# Comparing antibody Fv variants against UPF0297 protein E7606_04065

The target is UPF0297 protein E7606_04065 from Eubacteriales: MFTPNGGKTQPFTIVKDKQVETKQILREVYIALSEKGYNPINQIVGYLLSEDPTYITNYKNARALVRHIDRDELLNELVKNYLGVK

The starting Fv, numbered sequentially along each chain: VH: EVQLVQSGAEVKKPGSSVKVSCKASGYTITKYATHWVRQAPGQGLEWIGEIAALFDNEKYNQKFKDRATLTVDKSTSTAYMELSSLRSEDTAVYYCARDLDFAGDGGFDVWGQGTLVTVSS VL: DIQMTQSPSSVSASVGDRVTITCKASQSISDGLAWYQQKPGKSPKLLIYKTGNLASGVPSRFSDSGSGTDFTLTISSLQPEDFATYFCQQTYGGVNTFGGGTKVEIK

Backbone model:
């Protein structure tokens, strides 16, 4: 899933596939945090602001999953989406 | 230099409440989860709950959820545990402890010295 | 809640002995286990966290192993300062739970 092609310099299509993977990872992380009894949004925001992976639980391997997210790309996408720009 | 210093021993009557303080020094209290654990005389360890103070995110052992309240005063770097409706079986040493992880998954690497709470008529 | 069954409840040992303590979880906790040492009148001290991670300042004679439900703590050569009570703790579930403890006593 996270290394489907094994290559590093990938075409424009990989950016779209990466965003889909990131959304899927965030959904799984959200579920794990919720099941463990946290407010998932608070923990994800804490992680994004601090770069501290211990904001994300080890439960159901969520901490390992979150390391596959490029934080800079995610933050960029979130800001674009919030502003309604491309 | 990282340490947790707890308030002194207390003697309480059944039906009353107790509030134990836990002052953190040498680190930023909002960057770690703080746990509360108790130990009845000659007994094992019992987890009461945790608080992640940055977001006031609290979790409780079901056994205590109706009687325990965890808070943090960020300005004084002090965590508090309040236990209400005390009874004799609440007699124990109460510890605060810091988690290695913010999400409370790590392990408790720093412990307070403990606070003896004695509940007797 | 995830229950932790710790055994034995006590062990009598001599300096230099190898001591093994076990914990069994009621369901899989992956590697989410910590071990603590507690001496009388003192706070617990973290020895090992997330199975296999030795806490700072803890001697290398302490080690652990396990995954899933079955975990062990080993003291390879018992020292005088190791006579204490040991607890396991699962940190995987939403509610933290401890084993019942194992008292390591001088034979």

All structures here, and all verdicts on whether a mutation helps or hurts binding, are computed rather than measured.

## 1. Heavy-chain A103D

Heavy-chain A103D is expected to weaken the complex severely. In the starting design, our initial reference, this CDR-H3 alanine sits against target Y38 and Y55, and its backbone hydrogen-bonds to target Y38 and T54. The aspartate variant has no reliable pose, so its contacts are unknown. Plausibly, a spot beside two aromatic rings suits a methyl group much better than a larger, charged carboxylate.

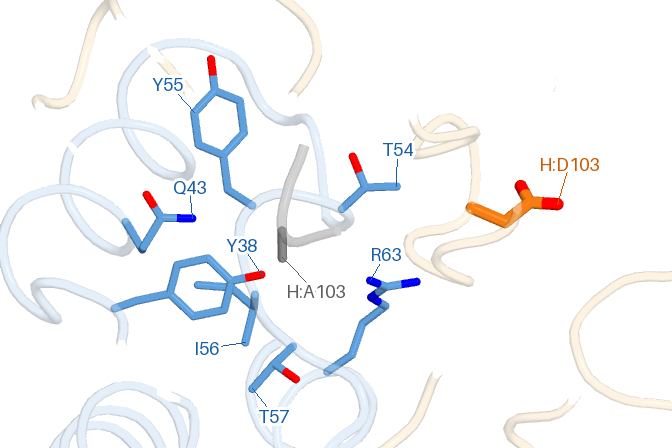
Heavy-chain A103D overlaid on the starting pose near target Y38, T54 and Y55, with the old side chain gray, the new one orange and target residues blue. These views use one predicted model apiece and draw its polar contacts as dashes; a bond that most other predictions lack is treated as absent in the text.

## 2. Light-chain G94A

If the binder is given light-chain G94A, it will likely bind the target far better. The CDR-L3 glycine only grazes target K36, whereas alanine packs against it. The added methyl probably covers part of the lysine's hydrocarbon stem and may also stiffen the loop. Although heavy-chain F55 loses contact with target G46, this variant becomes the reference.

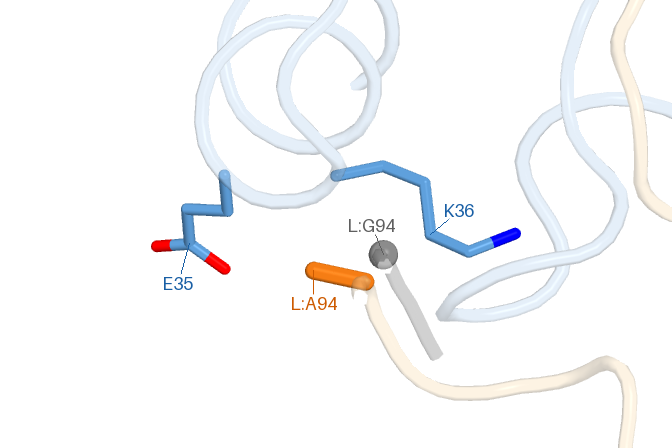
Light-chain G94A beside target E35 and K36.

## 3. Heavy-chain E50W

With heavy-chain E50W, predicted binding weakens sharply. The CDR-H2 glutamate hydrogen-bonds to target Y38 and rests against it, while the tryptophan variant cannot be placed on the target with confidence. The bulky ring may be hard to accommodate in this particular reference, but there are no contacts to confirm that. The glutamate stays.

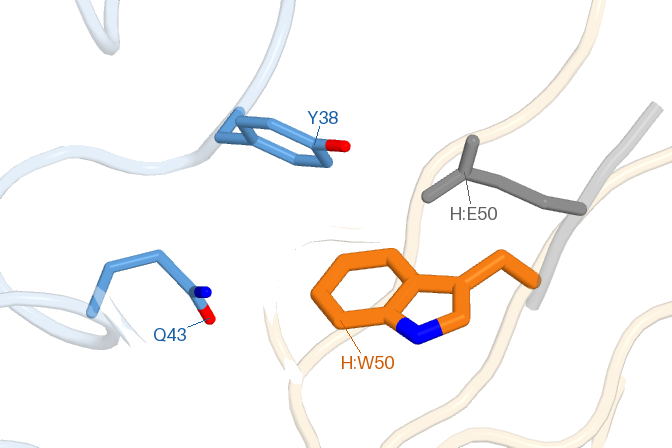
Heavy-chain E50W with target Y38 and Q43.

## 4. Heavy-chain F55S

If heavy-chain F55S is introduced, binding is predicted to fall steeply. This CDR-H2 phenylalanine lies against target N42 and Y55, and serine trades that packing for a hydrogen bond to target Q43. Heavy-chain F102 also rearranges its contacts, and light-chain A94 comes off target K36. A small polar group apparently cannot replace the ring's broad surface, so the reference stands.

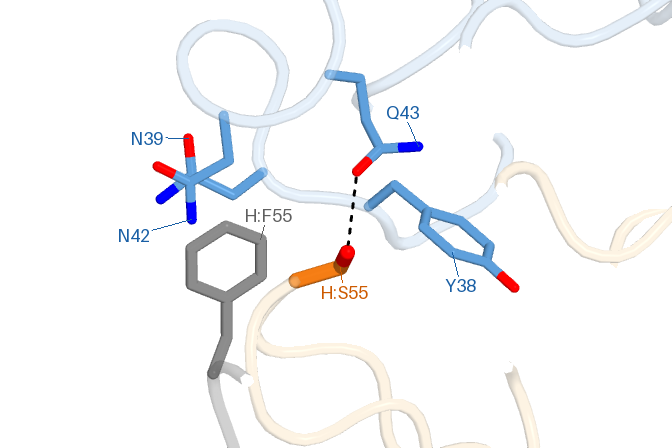
Heavy-chain F55S near target Y38, N39, N42 and Q43, with the earlier binder overlaid on the new pose.

## 5. Heavy-chain F102T

As a variant of the reference, heavy-chain F102T is a weaker predicted binder. The CDR-H3 phenylalanine contacts target Q43 and Y55, and its backbone hydrogen-bonds to target T54. Threonine adds a side-chain hydrogen bond to T54 but no longer reaches Q43. Heavy-chain F55 picks up contacts with target N39, N42 and Q43, while heavy-chain E50 lets go of target Y38. The gains seem not to repay the losses, and the mutation is dropped.

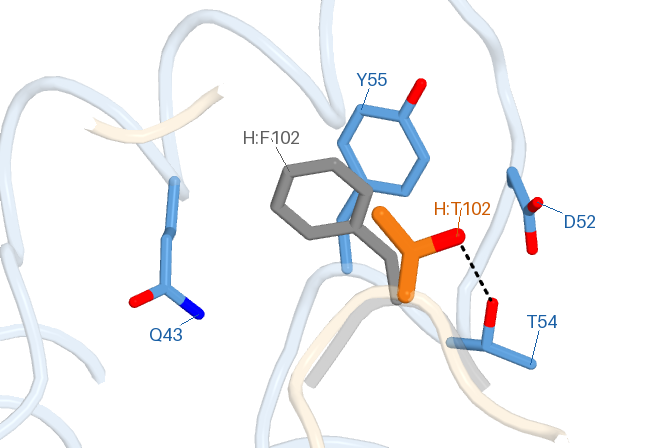
Heavy-chain F102T among target Q43, D52, T54 and Y55.

## 6. Light-chain T91N

Light-chain T91N is a probable improvement against this target. Both threonine and asparagine at this CDR-L3 position hydrogen-bond to target K36 through the backbone, so the contacts do not explain the gain. The mutation joins light-chain G94A in the reference.

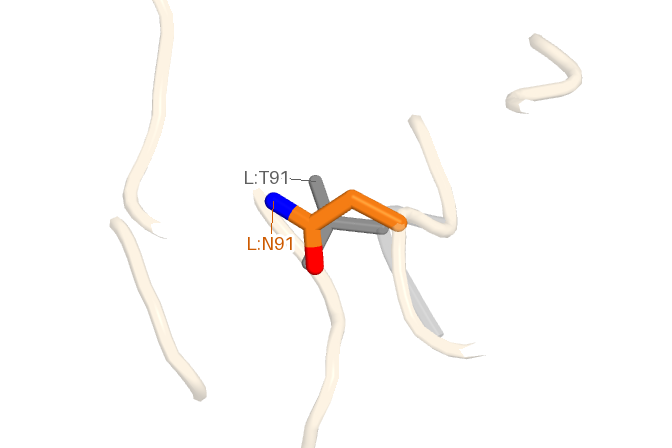
Light-chain T91N, with no target residue near enough to be drawn.

## 7. Heavy-chain F102T with light-chain N91 present

On the updated reference, heavy-chain F102T is expected to weaken the complex greatly. Threonine still touches target Y55, but loses both the packing against target Q43 and the backbone hydrogen bond to target T54. Heavy-chain F55 gains the same contacts as before, and heavy-chain E50 stops packing against target Y38. Both backgrounds suggest that the reach of the phenylalanine matters, and it is retained.

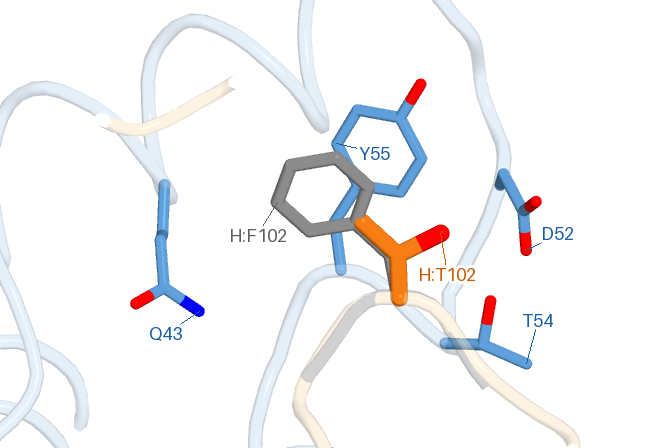
Heavy-chain F102T in this background, with target Q43, D52, T54 and Y55.

## 8. Heavy-chain F55Q

Given heavy-chain F55Q, the binder will likely bind much worse. Where phenylalanine packs against target N42 and Y55, glutamine lies against target Q43 and Y55 and makes a backbone hydrogen bond to N42. Among other shifts, heavy-chain L54 loses target Y55, and heavy-chain F102 swaps its packing against target Q43 for a backbone hydrogen bond. A longer polar side chain thus seems a poor substitute for the ring too, and the reference is unchanged.

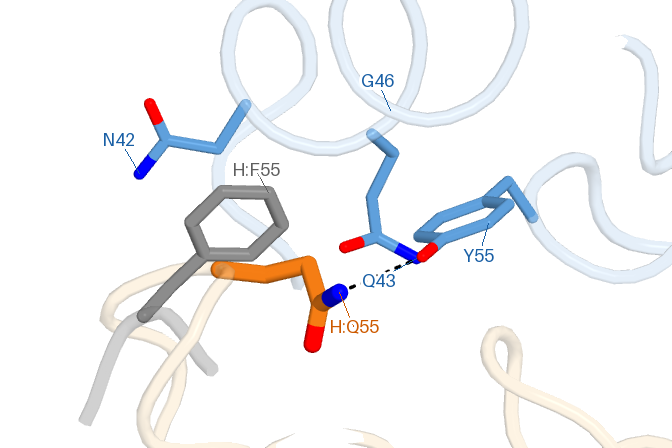
Heavy-chain F55Q with target N42, Q43, G46 and Y55.

## 9. Heavy-chain A52L

With heavy-chain A52L, modelled binding improves. The CDR-H2 alanine makes no consistent contact with the target, but leucine is long enough to reach target Y38. Nonpolar packing against that ring probably outweighs the contact lost between heavy-chain L54 and target Y55. The leucine is carried forward in the new reference.

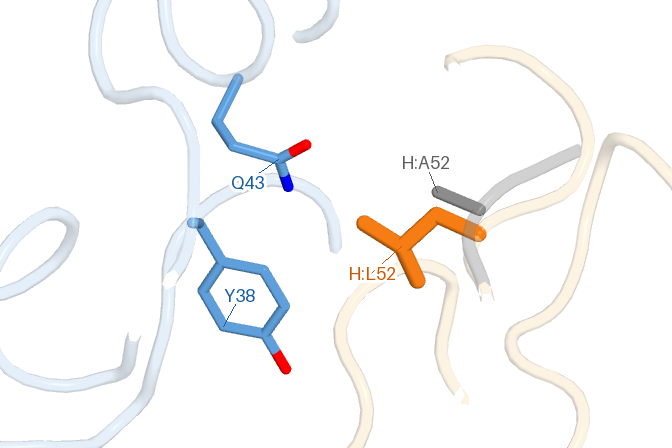
Heavy-chain A52L near target Y38 and Q43.

## 10. Heavy-chain E50W with heavy-chain L52 present

If heavy-chain E50W is introduced now, binding is predicted to stay about the same. Tryptophan gives up the glutamate's hydrogen bond to target Y38 but still packs there, and the heavy-chain A103 backbone gains a hydrogen bond to that tyrosine. Heavy-chain K59 loses its hydrogen bond to the target K36 backbone and its contact with target G37, but also escapes the like charge of K36.

The reference is kept. Since it differs from the one used for variant 3 by light-chain T91N and heavy-chain A52L, tolerance for tryptophan appears to depend on background, though neither mutation can be credited alone.

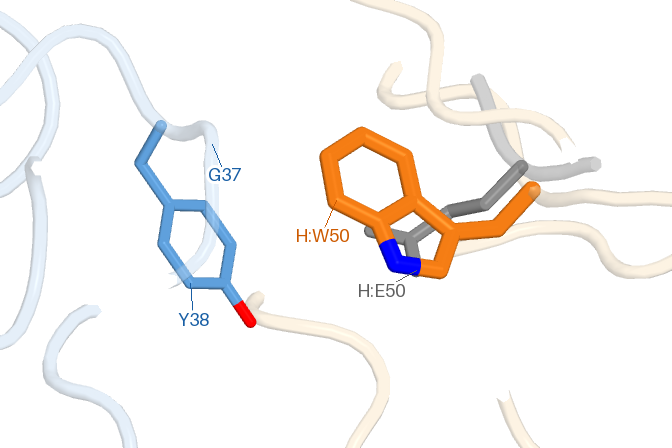
Heavy-chain E50W beside target G37 and Y38.

## 11. Heavy-chain E50H

The heavy-chain E50H variant is predicted to bind about as well as the reference. Histidine keeps the packing against target Y38 without the hydrogen bond. That tyrosine gains hydrogen bonds with heavy-chain A103 and D105 while losing its contacts with heavy-chain G104 and K59. The exchange may roughly balance, and the mutation is not adopted.

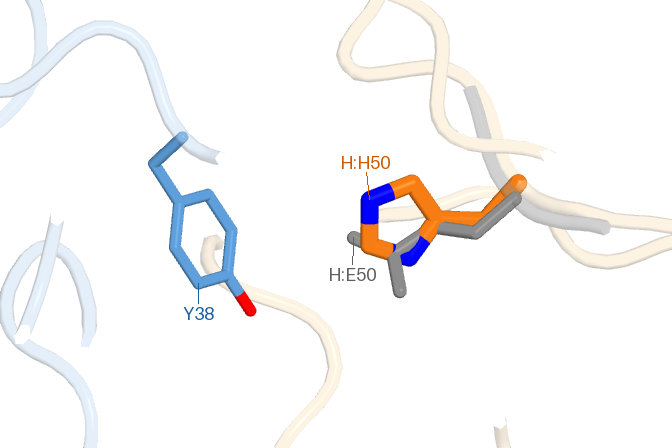
Heavy-chain E50H next to target Y38.

## 12. Heavy-chain N57Y

Heavy-chain N57Y is a probable wash. The CDR-H2 asparagine only skims target G37, Y38 and N39. Tyrosine lies along that loop and hydrogen-bonds to the backbone of G37 and N39, and heavy-chain L54 regains target Y55. The contacts do not explain why this richer interface brings no predicted benefit. The asparagine stays.

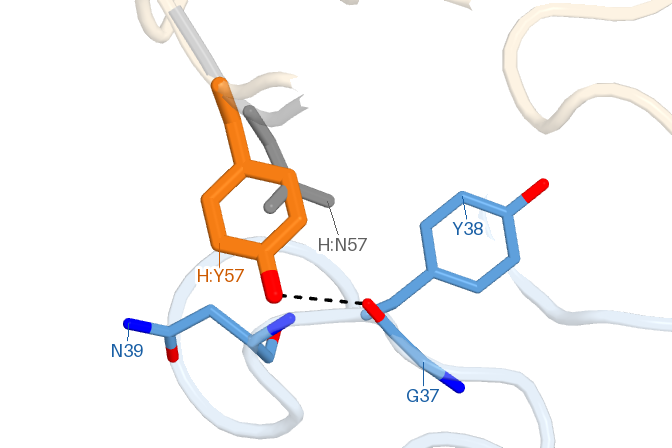
Heavy-chain N57Y alongside target G37, Y38 and N39.

## 13. Heavy-chain E50F

Heavy-chain E50F is expected to leave the strength of the complex essentially unchanged. Phenylalanine rests against target Y38 but cannot hydrogen-bond to it as glutamate does. The tyrosine switches its backbone partner from heavy-chain G104 to A103 and loses contact with heavy-chain K59. The glutamate is kept, although its hydrogen bond looks dispensable in this background when a ring preserves the packing.

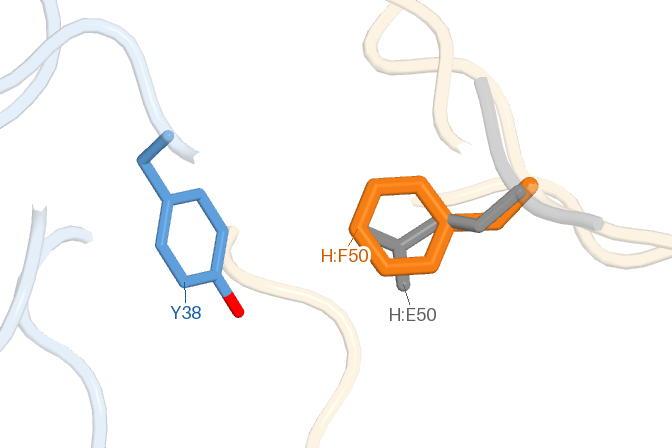
Heavy-chain E50F next to target Y38.

## 14. Light-chain G93V

If the binder is given light-chain G93V, it will likely bind no differently. The CDR-L3 glycine just brushes target K36, and valine makes only glancing contact with target K36 and Y59. The extra bulk presumably buries too little surface to matter, so the reference stands.

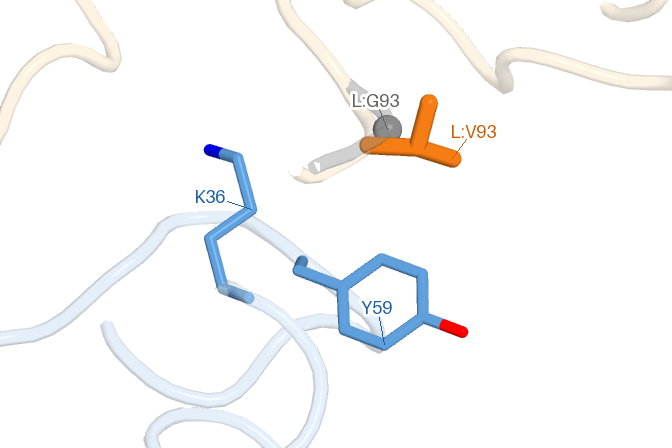
Light-chain G93V with target K36 and Y59.

## 15. Heavy-chain D101K

With heavy-chain D101K, computed binding weakens. The CDR-H3 aspartate touches target T54 and forms a salt bridge with target R63. Lysine keeps the T54 contact but loses the bridge, and heavy-chain D105 stops packing against target T57. Reversing the charge near an arginine is the likely cause, and the aspartate stays.

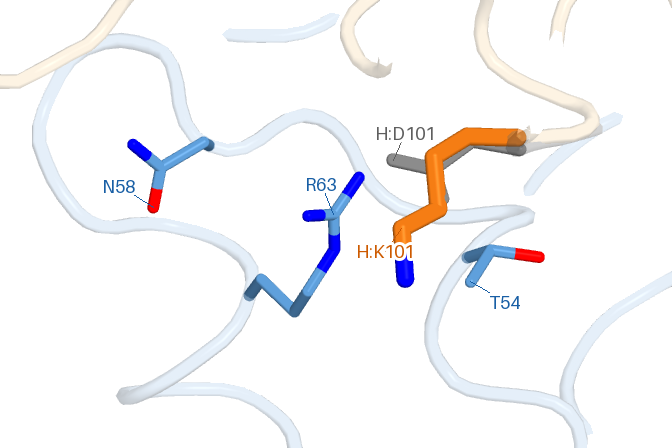
Heavy-chain D101K near target T54, N58 and R63.

## 16. Heavy-chain F55G

If heavy-chain F55G is introduced, binding is expected to weaken. The ring's packing against target N42 and Y55 shrinks to a faint touch on N42. Heavy-chain N57 engages target G37, Y38 and N39 more closely, but apparently not enough to replace the missing aromatic surface. The mutation is not kept.

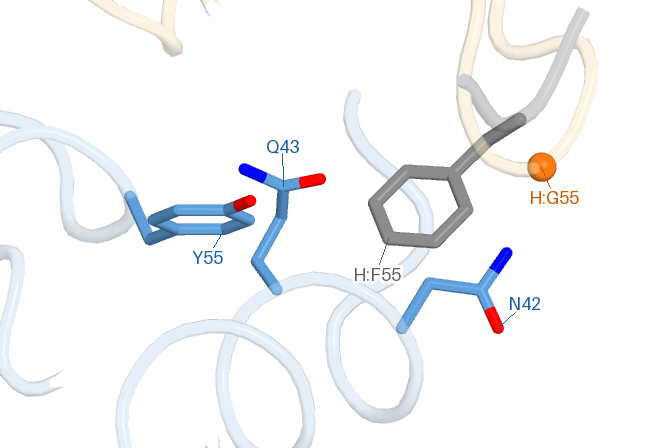
Heavy-chain F55G with target N42, Q43 and Y55.

## The best design and what the target wants

The best design carries light-chain T91N/G94A and heavy-chain A52L: VH: EVQLVQSGAEVKKPGSSVKVSCKASGYTITKYATHWVRQAPGQGLEWIGEILALFDNEKYNQKFKDRATLTVDKSTSTAYMELSSLRSEDTAVYYCARDLDFAGDGGFDVWGQGTLVTVSS VL: DIQMTQSPSSVSASVGDRVTITCKASQSISDGLAWYQQKPGKSPKLLIYKTGNLASGVPSRFSDSGSGTDFTLTISSLQPEDFATYFCQQNYGAVNTFGGGTKVEIK

It is predicted to bind far better than the starting Fv, and its interface is modelled with confidence.

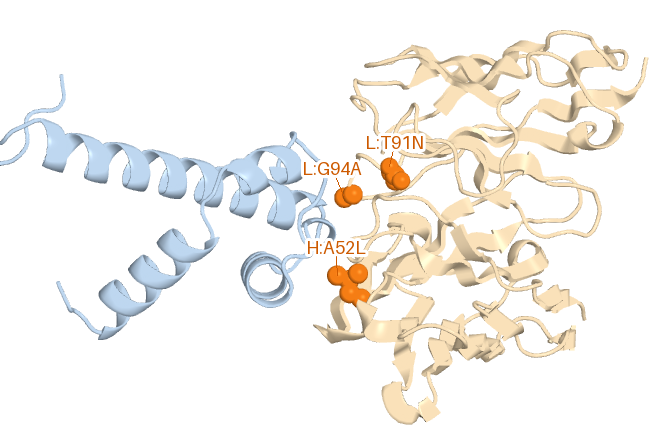
The whole final complex, with the target pale blue, the binder pale orange and side chains that differ from the start as orange spheres.

The predictions favor nonpolar packing around target Y38 and Y55. That means phenylalanine at heavy-chain 55 and 102, leucine at heavy-chain 52 and a small, uncharged alanine at heavy-chain 103. Around target K36, they favor alanine at light-chain 94 and asparagine at light-chain 91. Acidic residues complement the target's positive charges: heavy-chain D101 pairs with target R63, and heavy-chain D105, which no variant tests, pairs with target K36 and R63.

There is more freedom at heavy-chain 57 and light-chain 93, and heavy-chain 50 accepts glutamate or an aromatic ring in the final background. The predictions argue against polar replacements for either phenylalanine, glycine at heavy-chain 55, aspartate at heavy-chain 103 and a positive charge at heavy-chain 101.